The target was a DUF5397 family protein from Sphingomonas.

Target sequence: MASAAKRSEGEMVDMGTLVGTFRRFGLVGPPYEVLGPVAPAAGAEPRMRIRLLETGEETDYALAQLLLDPSED

Starting nanobody (VHH), numbered sequentially along the chain: EVQLLESGGGEVQPGGSLRLSCAASGFTIGNDIMSWYRQAPGKQREWVSVITNIGLIAYAESVKGRFTISRDNAKNTLYLQMSSLRAEDTAVYYCTSKDYNRIYGTIDGDYWGQGTLVTVKP

Here is the predicted structure of the unmutated complex.
Amino acid sequence: MASAAKRSEGEMVDMGTLVGTFRRFGLVGPPYEVLGPVAPAAGAEPRMRIRLLETGEETDYALAQLLLDPSED
Amino acid sequence: EVQLLESGGGEVQPGGSLRLSCAASGFTIGNDIMSWYRQAPGKQREWVSVITNIGLIAYAESVKGRFTISRDNAKNTLYLQMSSLRAEDTAVYYCTSKDYNRIYGTIDGDYWGQGTLVTVKP
């Protein structure tokens, strides 16, 4: 039943599904809300605008790191 | 001594296909964020695709539906399958690796290969 999970290769992520979700910086870091994609700067890795829940500060954060950060819920 | 070595580039007709490989040594690719970038002559380097250490994938809009990123952990090798190639895909393609620290959510290393040239010609 769960044996195929080890052989599953790569799930494609729809960035739109990330908007409005909550995550945190790694296992021990503070939580943030995902606000939406940022227009790409000069062919750079995609970034998402996030809001730090503890301070309200907004910043741009790399999509690859965001994808690895745990969900808060 | 982390090394990334790209191969599989070459000349191809429009509409053709190529598979790029990136052989990694000095680390295990299953633990890193692996990406492809490309740089066309006279243009800025452009992100193409990423696969995370847990297998989640994203693509640049310009290649979505035509390119497929994958990896083979047993061979410690990252792949980019390119299909429906167009002239604008002509570029040097780079394999990259980022060491994600899952405790703090930071990047502990950022490594690049030397690149492999893809030329799409009539």

All structures and all effects of mutation described here were predicted by computation, not measured.

The T52V mutant, set against the starting design, was predicted to be a stronger binder. In CDR2, threonine had rested against the target's helical residue L68, and valine reached both L68 and A64, although the binder's neighbouring N53 loosened its contact with L68. Valine has nearly the shape of threonine, with a methyl in place of the hydroxyl, which probably suited this nonpolar face of the helix. The mutant became the reference, the design on which further mutations were made.

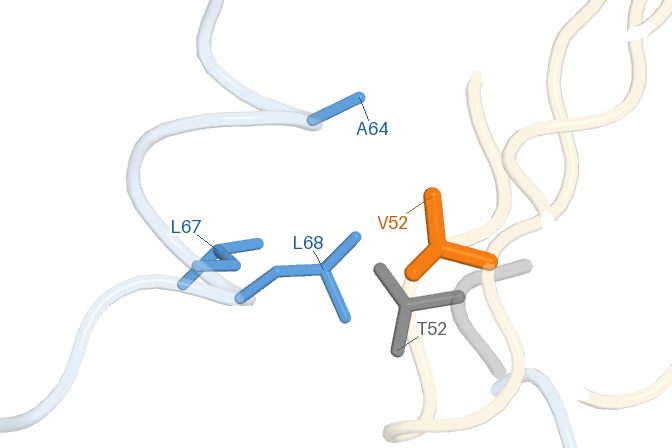
T52V beside target residues A64, L67 and L68, with the old side chain gray, the new one orange and the target's residues blue. These views use one predicted model apiece and draw its polar contacts as dashes; the discussion ignores those that don't recur across predictions.

With Y100V, predicted engagement with the target faded. The CDR3 tyrosine had lain against target L68 and hydrogen-bonded to target D69, whereas the short, nonpolar valine only grazed L68 and could offer no such bond. The binder also shifted, so that its framework residue R45 replaced W47 as the backbone partner of target G43. Tyrosine was retained.

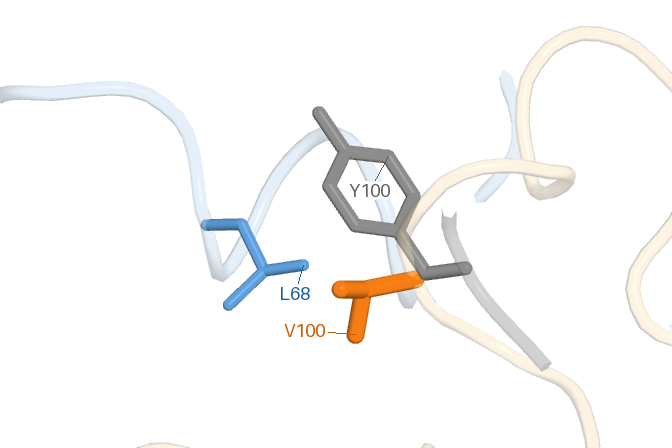
Y100V near target L68, with the old binder laid onto the new pose.

When G105T was made, the binder was expected to bind less well. This CDR3 glycine had sat lightly among target F25, G26, Y61, Q65 and D69. Threonine found no lasting contact, and the binder again slipped, losing the hydrogen bond from its W47 to target G43. A β-branched side chain may have been too bulky for the recess, and the reference stood.

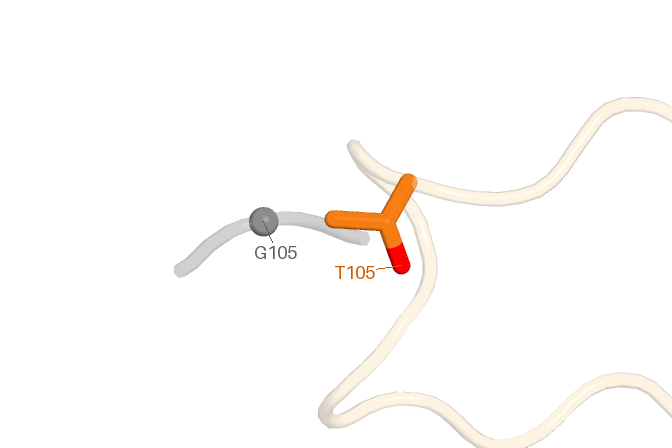
G105T, with the old binder laid onto the new pose and no target residue near enough to draw.

The double mutation I57N/G105S seemed to hurt predicted binding severely and was not kept. In CDR2, isoleucine had leaned on target G10; asparagine lay against M12 instead, with backbone hydrogen bonds to target E11 and V13 like those of the starting design. Serine 105 made no stable contact, and the binder moved much as it had with threonine there. This mutant alone could not show which mutation was responsible.

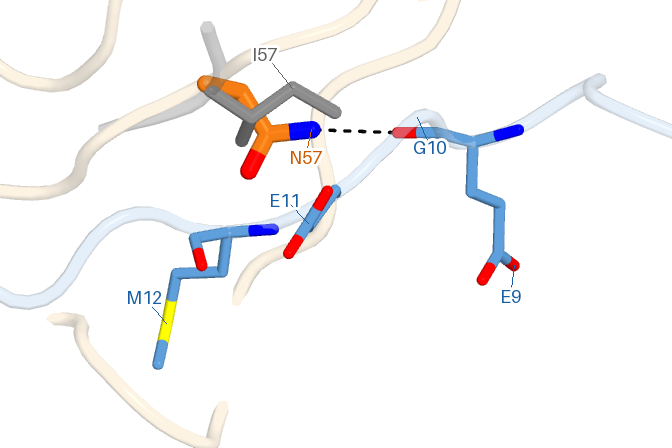
I57N beside target E9, G10, E11 and M12, with the old binder laid onto the new pose.

The L56W/G105A mutant was modelled as about equivalent to the reference. Leucine 56 in CDR2 had touched target L67, and the larger tryptophan spread across E11, M12 and V13 as well. Alanine 105 placed its methyl against target F25, while the binder's Y100 gained a hydrogen bond to target Y61. The added contacts brought no net advantage, and neither mutation was carried forward.

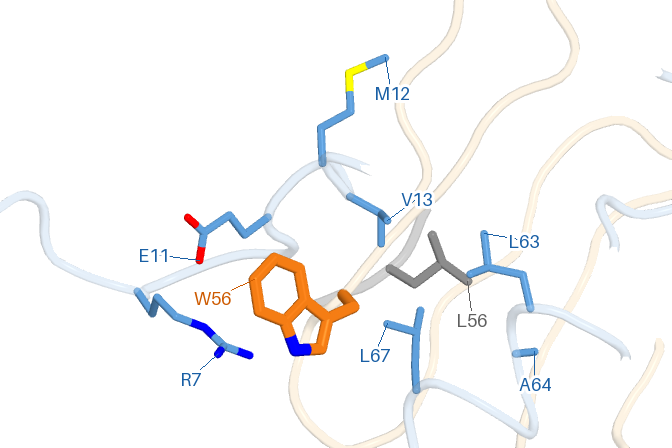
L56W among target residues including E11, M12, V13 and L67.

The computed engagement of the A58V mutant remained steady. Alanine, in CDR2, had only brushed target P46, whereas valine settled against target V13 and L63. There was apparently room for a larger nonpolar group but little reward for supplying one, so alanine stayed.

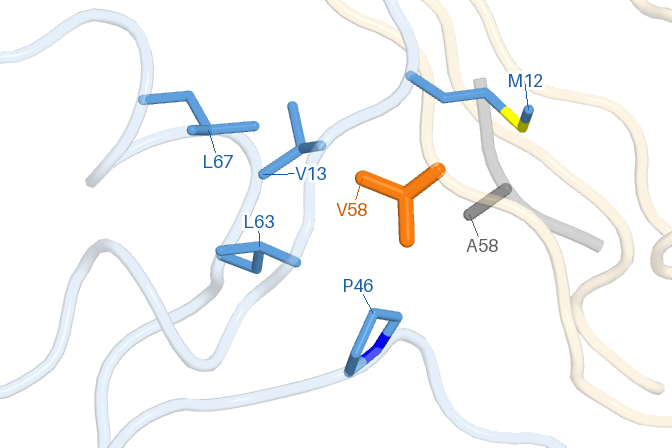
A58V with target M12, V13, P46, L63 and L67.

With Y100W, the binder was expected to bind about equally well. Tryptophan preserved the packing against target L68 but lacked tyrosine's hydrogen bond to D69, and the binder's framework K64 came to rest on target M12. Beside the result for valine, this suggested that a large aromatic surface mattered more at position 100 than that particular bond. The reference kept its tyrosine.

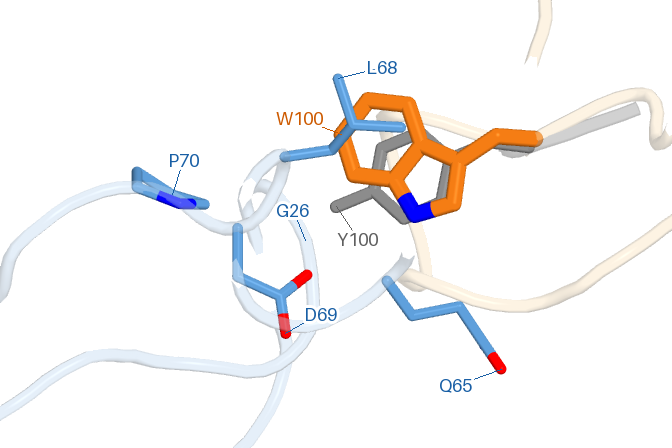
Y100W with target G26, Q65, L68, D69 and P70.

I54W/G105L appeared to do great harm to predicted binding and was set aside. In the reference, I54 of CDR2 had lain on target L68, and G105 had fitted close to target F25 and Y61. The mutant could not be placed reliably on the target, so its contacts could not be read. Both mutations added bulk, which made crowding plausible, but neither could be singled out.

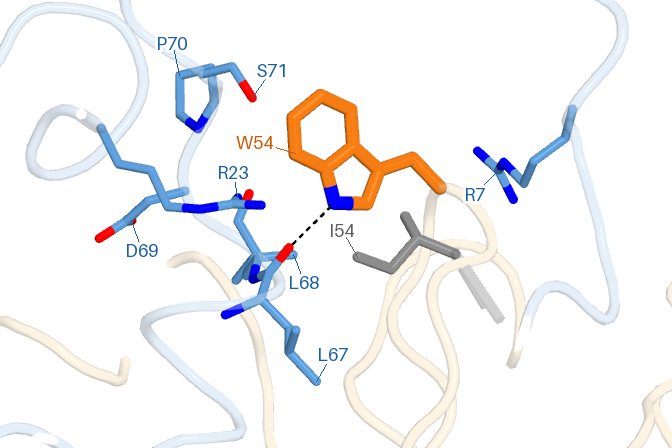
I54W with nearby target residues including R23, L67, L68 and D69.

The V52F mutant, compared with the reference, was predicted to be a far weaker binder. Valine had fitted against target A64 and L68, but with phenylalanine no dependable arrangement of the complex emerged. Threonine and valine had both been accommodated, so the space against the helix was probably too shallow for an aromatic ring. Valine remained.

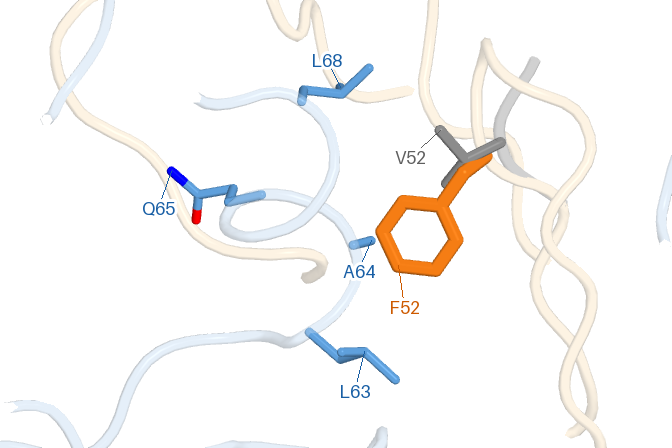
V52F laid onto the earlier design's pose, beside target L63, A64, Q65 and L68.

Modelled engagement held level in the I107V mutant. Isoleucine and valine at this CDR3 position both pressed against the target's helical Q65. The extra carbon of isoleucine thus seemed to contribute little, and the reference was unchanged.

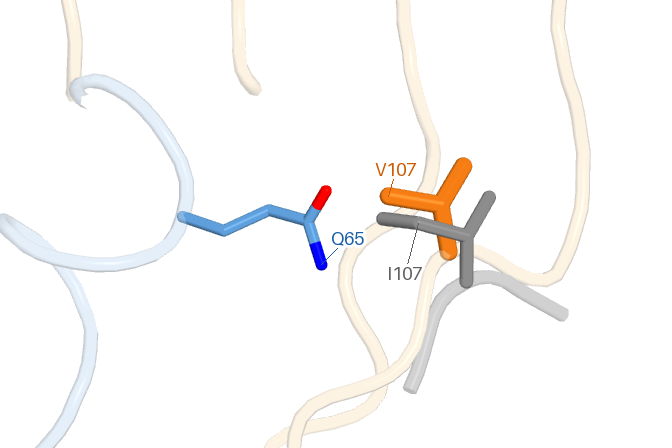
I107V beside target Q65.

Once D99E was made, the binder was expected to bind better. Neither aspartate nor glutamate at this CDR3 position held a persistent contact with the target. Elsewhere, the backbone of binder G105 gained a hydrogen bond to target Y61, and I33 in CDR1 lost its contact with target Q65. The longer side chain, with the same charge, may have adjusted the loop, though no direct contact explained the gain. This mutant became the reference.

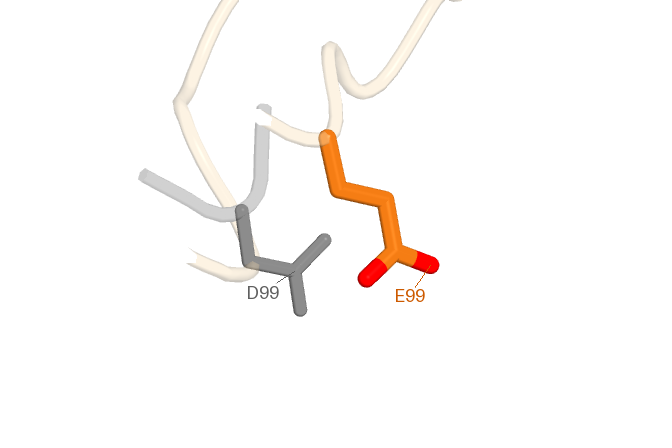
D99E, with no target residue near enough to draw.

N53S/D110E seemed to help predicted binding, and both mutations passed into the reference. Serine 53 in CDR2 skimmed target L68 just as asparagine had, and position 110 in CDR3 had no regular partner on the target with either acid. The only other difference was that binder R102 ceased to pack against target L27. The contacts did not account for the improvement, and neither mutation could be credited separately.

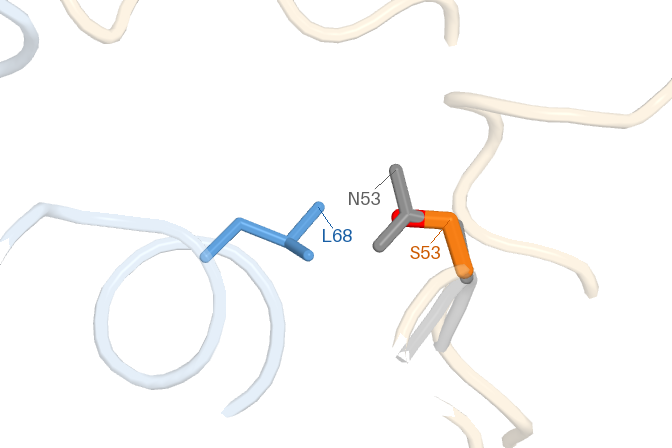
N53S beside target L68.

The G55Y mutant was computed to be a weaker binder than this new reference. The backbone hydrogen bond from this CDR2 position to target E11 survived, but the flanking residues suffered: binder I54 lost target L68, and binder L56 lost target E11 and V13. Glycine permits backbone shapes that other residues resist, so tyrosine may have distorted the turn. Glycine was retained.

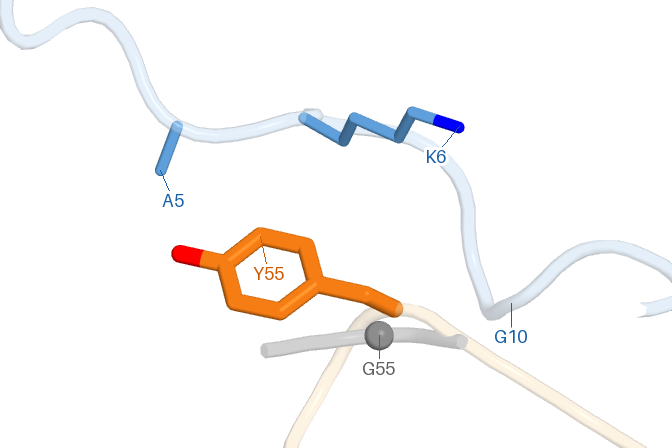
G55Y with target A5, K6 and G10.

With Y104F, predicted engagement was essentially unaltered. Either ring at this CDR3 position lay against V28 in a target loop, suggesting that the tyrosine hydroxyl was dispensable. The mutation was not adopted.

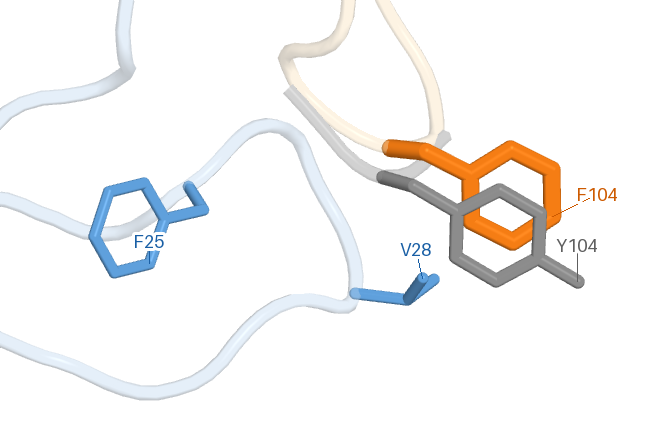
Y104F beside target F25 and V28.

When G105S was made alone, the binder was expected to bind about as well as before. Glycine had formed backbone hydrogen bonds to target Y61 and Q65. Serine kept the bond to Q65, hydrogen-bonded to Y61 and D69, and touched F25, with the cost of stripping water from its hydroxyl perhaps offsetting these gains. Its tolerance here cast suspicion on I57N in the earlier double mutant, although the reference had changed in between. Glycine stayed.

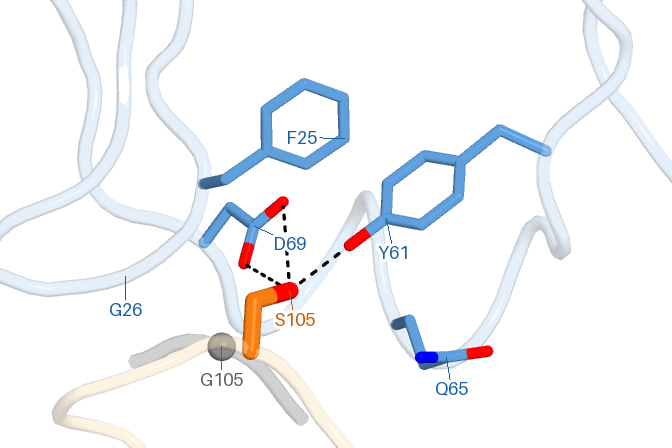
G105S among target F25, G26, Y61, Q65 and D69.

I103H/Y104N seemed not to matter for modelled binding and was not carried forward. Histidine 103 reproduced isoleucine's backbone hydrogen bonds to target L27 and V28, along with its packing against V28. Asparagine 104 gave up the ring's contact with V28 and lay only loosely by target F25 and G26. This stretch of CDR3 appeared to recognize the target loop mainly through its backbone, which left latitude in the side chains.

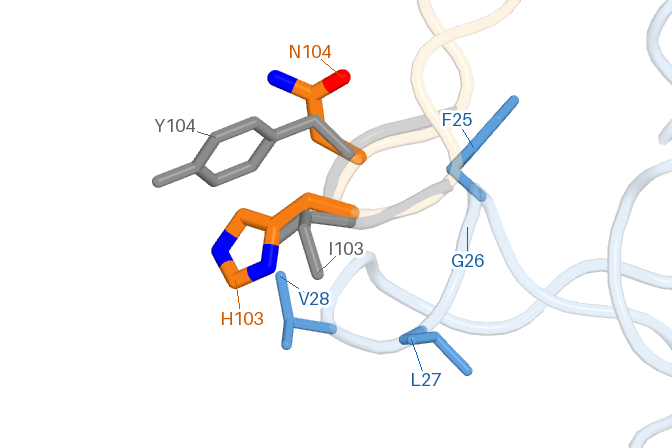
I103H/Y104N with target F25, G26, L27 and V28.

The I54K mutant was predicted to be on a par with the reference. Lysine maintained isoleucine's contact with target L68, presumably through its methylene chain, and added a hydrogen bond to the backbone of target L67. It also brought a positive charge close to target R23, and the repulsion may have cancelled any benefit. Isoleucine was kept.

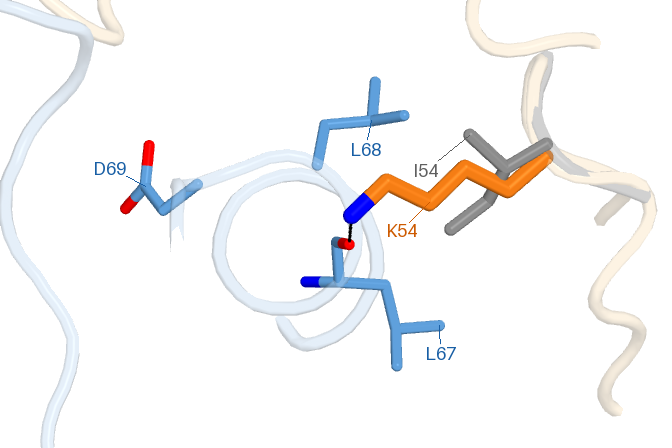
I54K beside target L67, L68 and D69.

In the I54L/Y100V mutant, computed engagement declined. Leucine 54 lost isoleucine's hold on target L68 and scarcely reached L67. Valine 100 still met L68 but forfeited tyrosine's hydrogen bonds to target D69 and to the backbone of L68 and D69, and the bond from binder G105 to target Y61 also disappeared. Y100V had been unfavorable alone and probably contributed, while the share of I54L remained unknown. Neither was kept.

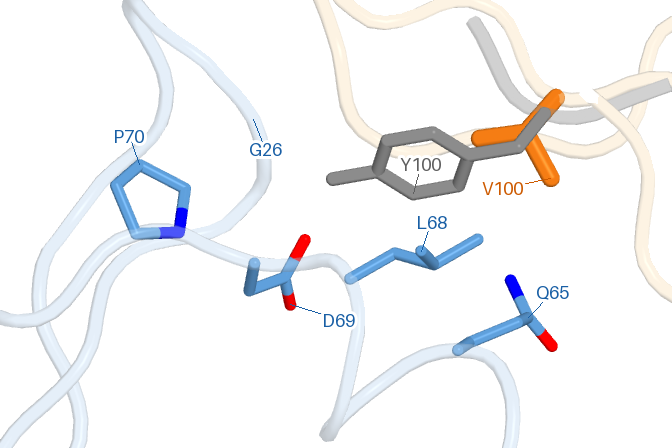
Y100V with target G26, Q65, L68, D69 and P70.

The best design of the series was therefore T52V/N53S/D99E/D110E. It was predicted to bind far better than the starting design, and its interface was modelled with confidence.

Final sequence: EVQLLESGGGEVQPGGSLRLSCAASGFTIGNDIMSWYRQAPGKQREWVSVIVSIGLIAYAESVKGRFTISRDNAKNTLYLQMSSLRAEDTAVYYCTSKEYNRIYGTIDGEYWGQGTLVTVKP

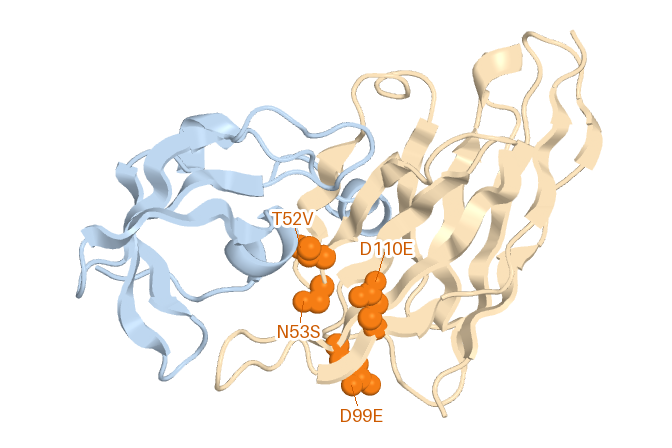
The whole final complex, with the target pale blue, the binder pale orange and the side chains changed by T52V/N53S/D99E/D110E as orange spheres.

The predictions favored a binder that covered the target's helical face at A64, L67 and L68 with well-fitted nonpolar groups, supplied by binder I33, V52, I54, L56 and Y100. Position 52 did best with a small hydrophobic side chain, valine ranking above threonine and far above phenylalanine. Position 100 called for a large aromatic residue, either tyrosine or tryptophan, and shortening it to valine was a change to avoid.

Around this patch, the modelled interface relied heavily on backbone hydrogen bonds. Binder G55 and I57 paired with the target loop at E11 and V13, binder R102 and I103 with the loop at L27 and V28, and framework W47 with target G43, while binder K98 added a salt bridge to target E45. The predictions favored keeping glycine at 55 and, less certainly, isoleucine at 57. Position 105 was best kept small: glycine or serine served, as did alanine alongside L56W, whereas threonine and the double mutant containing leucine fared worse.

The substitutions tried at binder positions 56, 58, 103, 104 and 107 were tolerated without predicted gain, even when they added contacts. Glutamate at 99 and the S53/E110 pair were favored for reasons the contacts left unclear. Above all, the predictions favored a close nonpolar fit around target L68 and undisturbed backbone pairing, with no bulky side chain at binder positions 52, 55 or 105.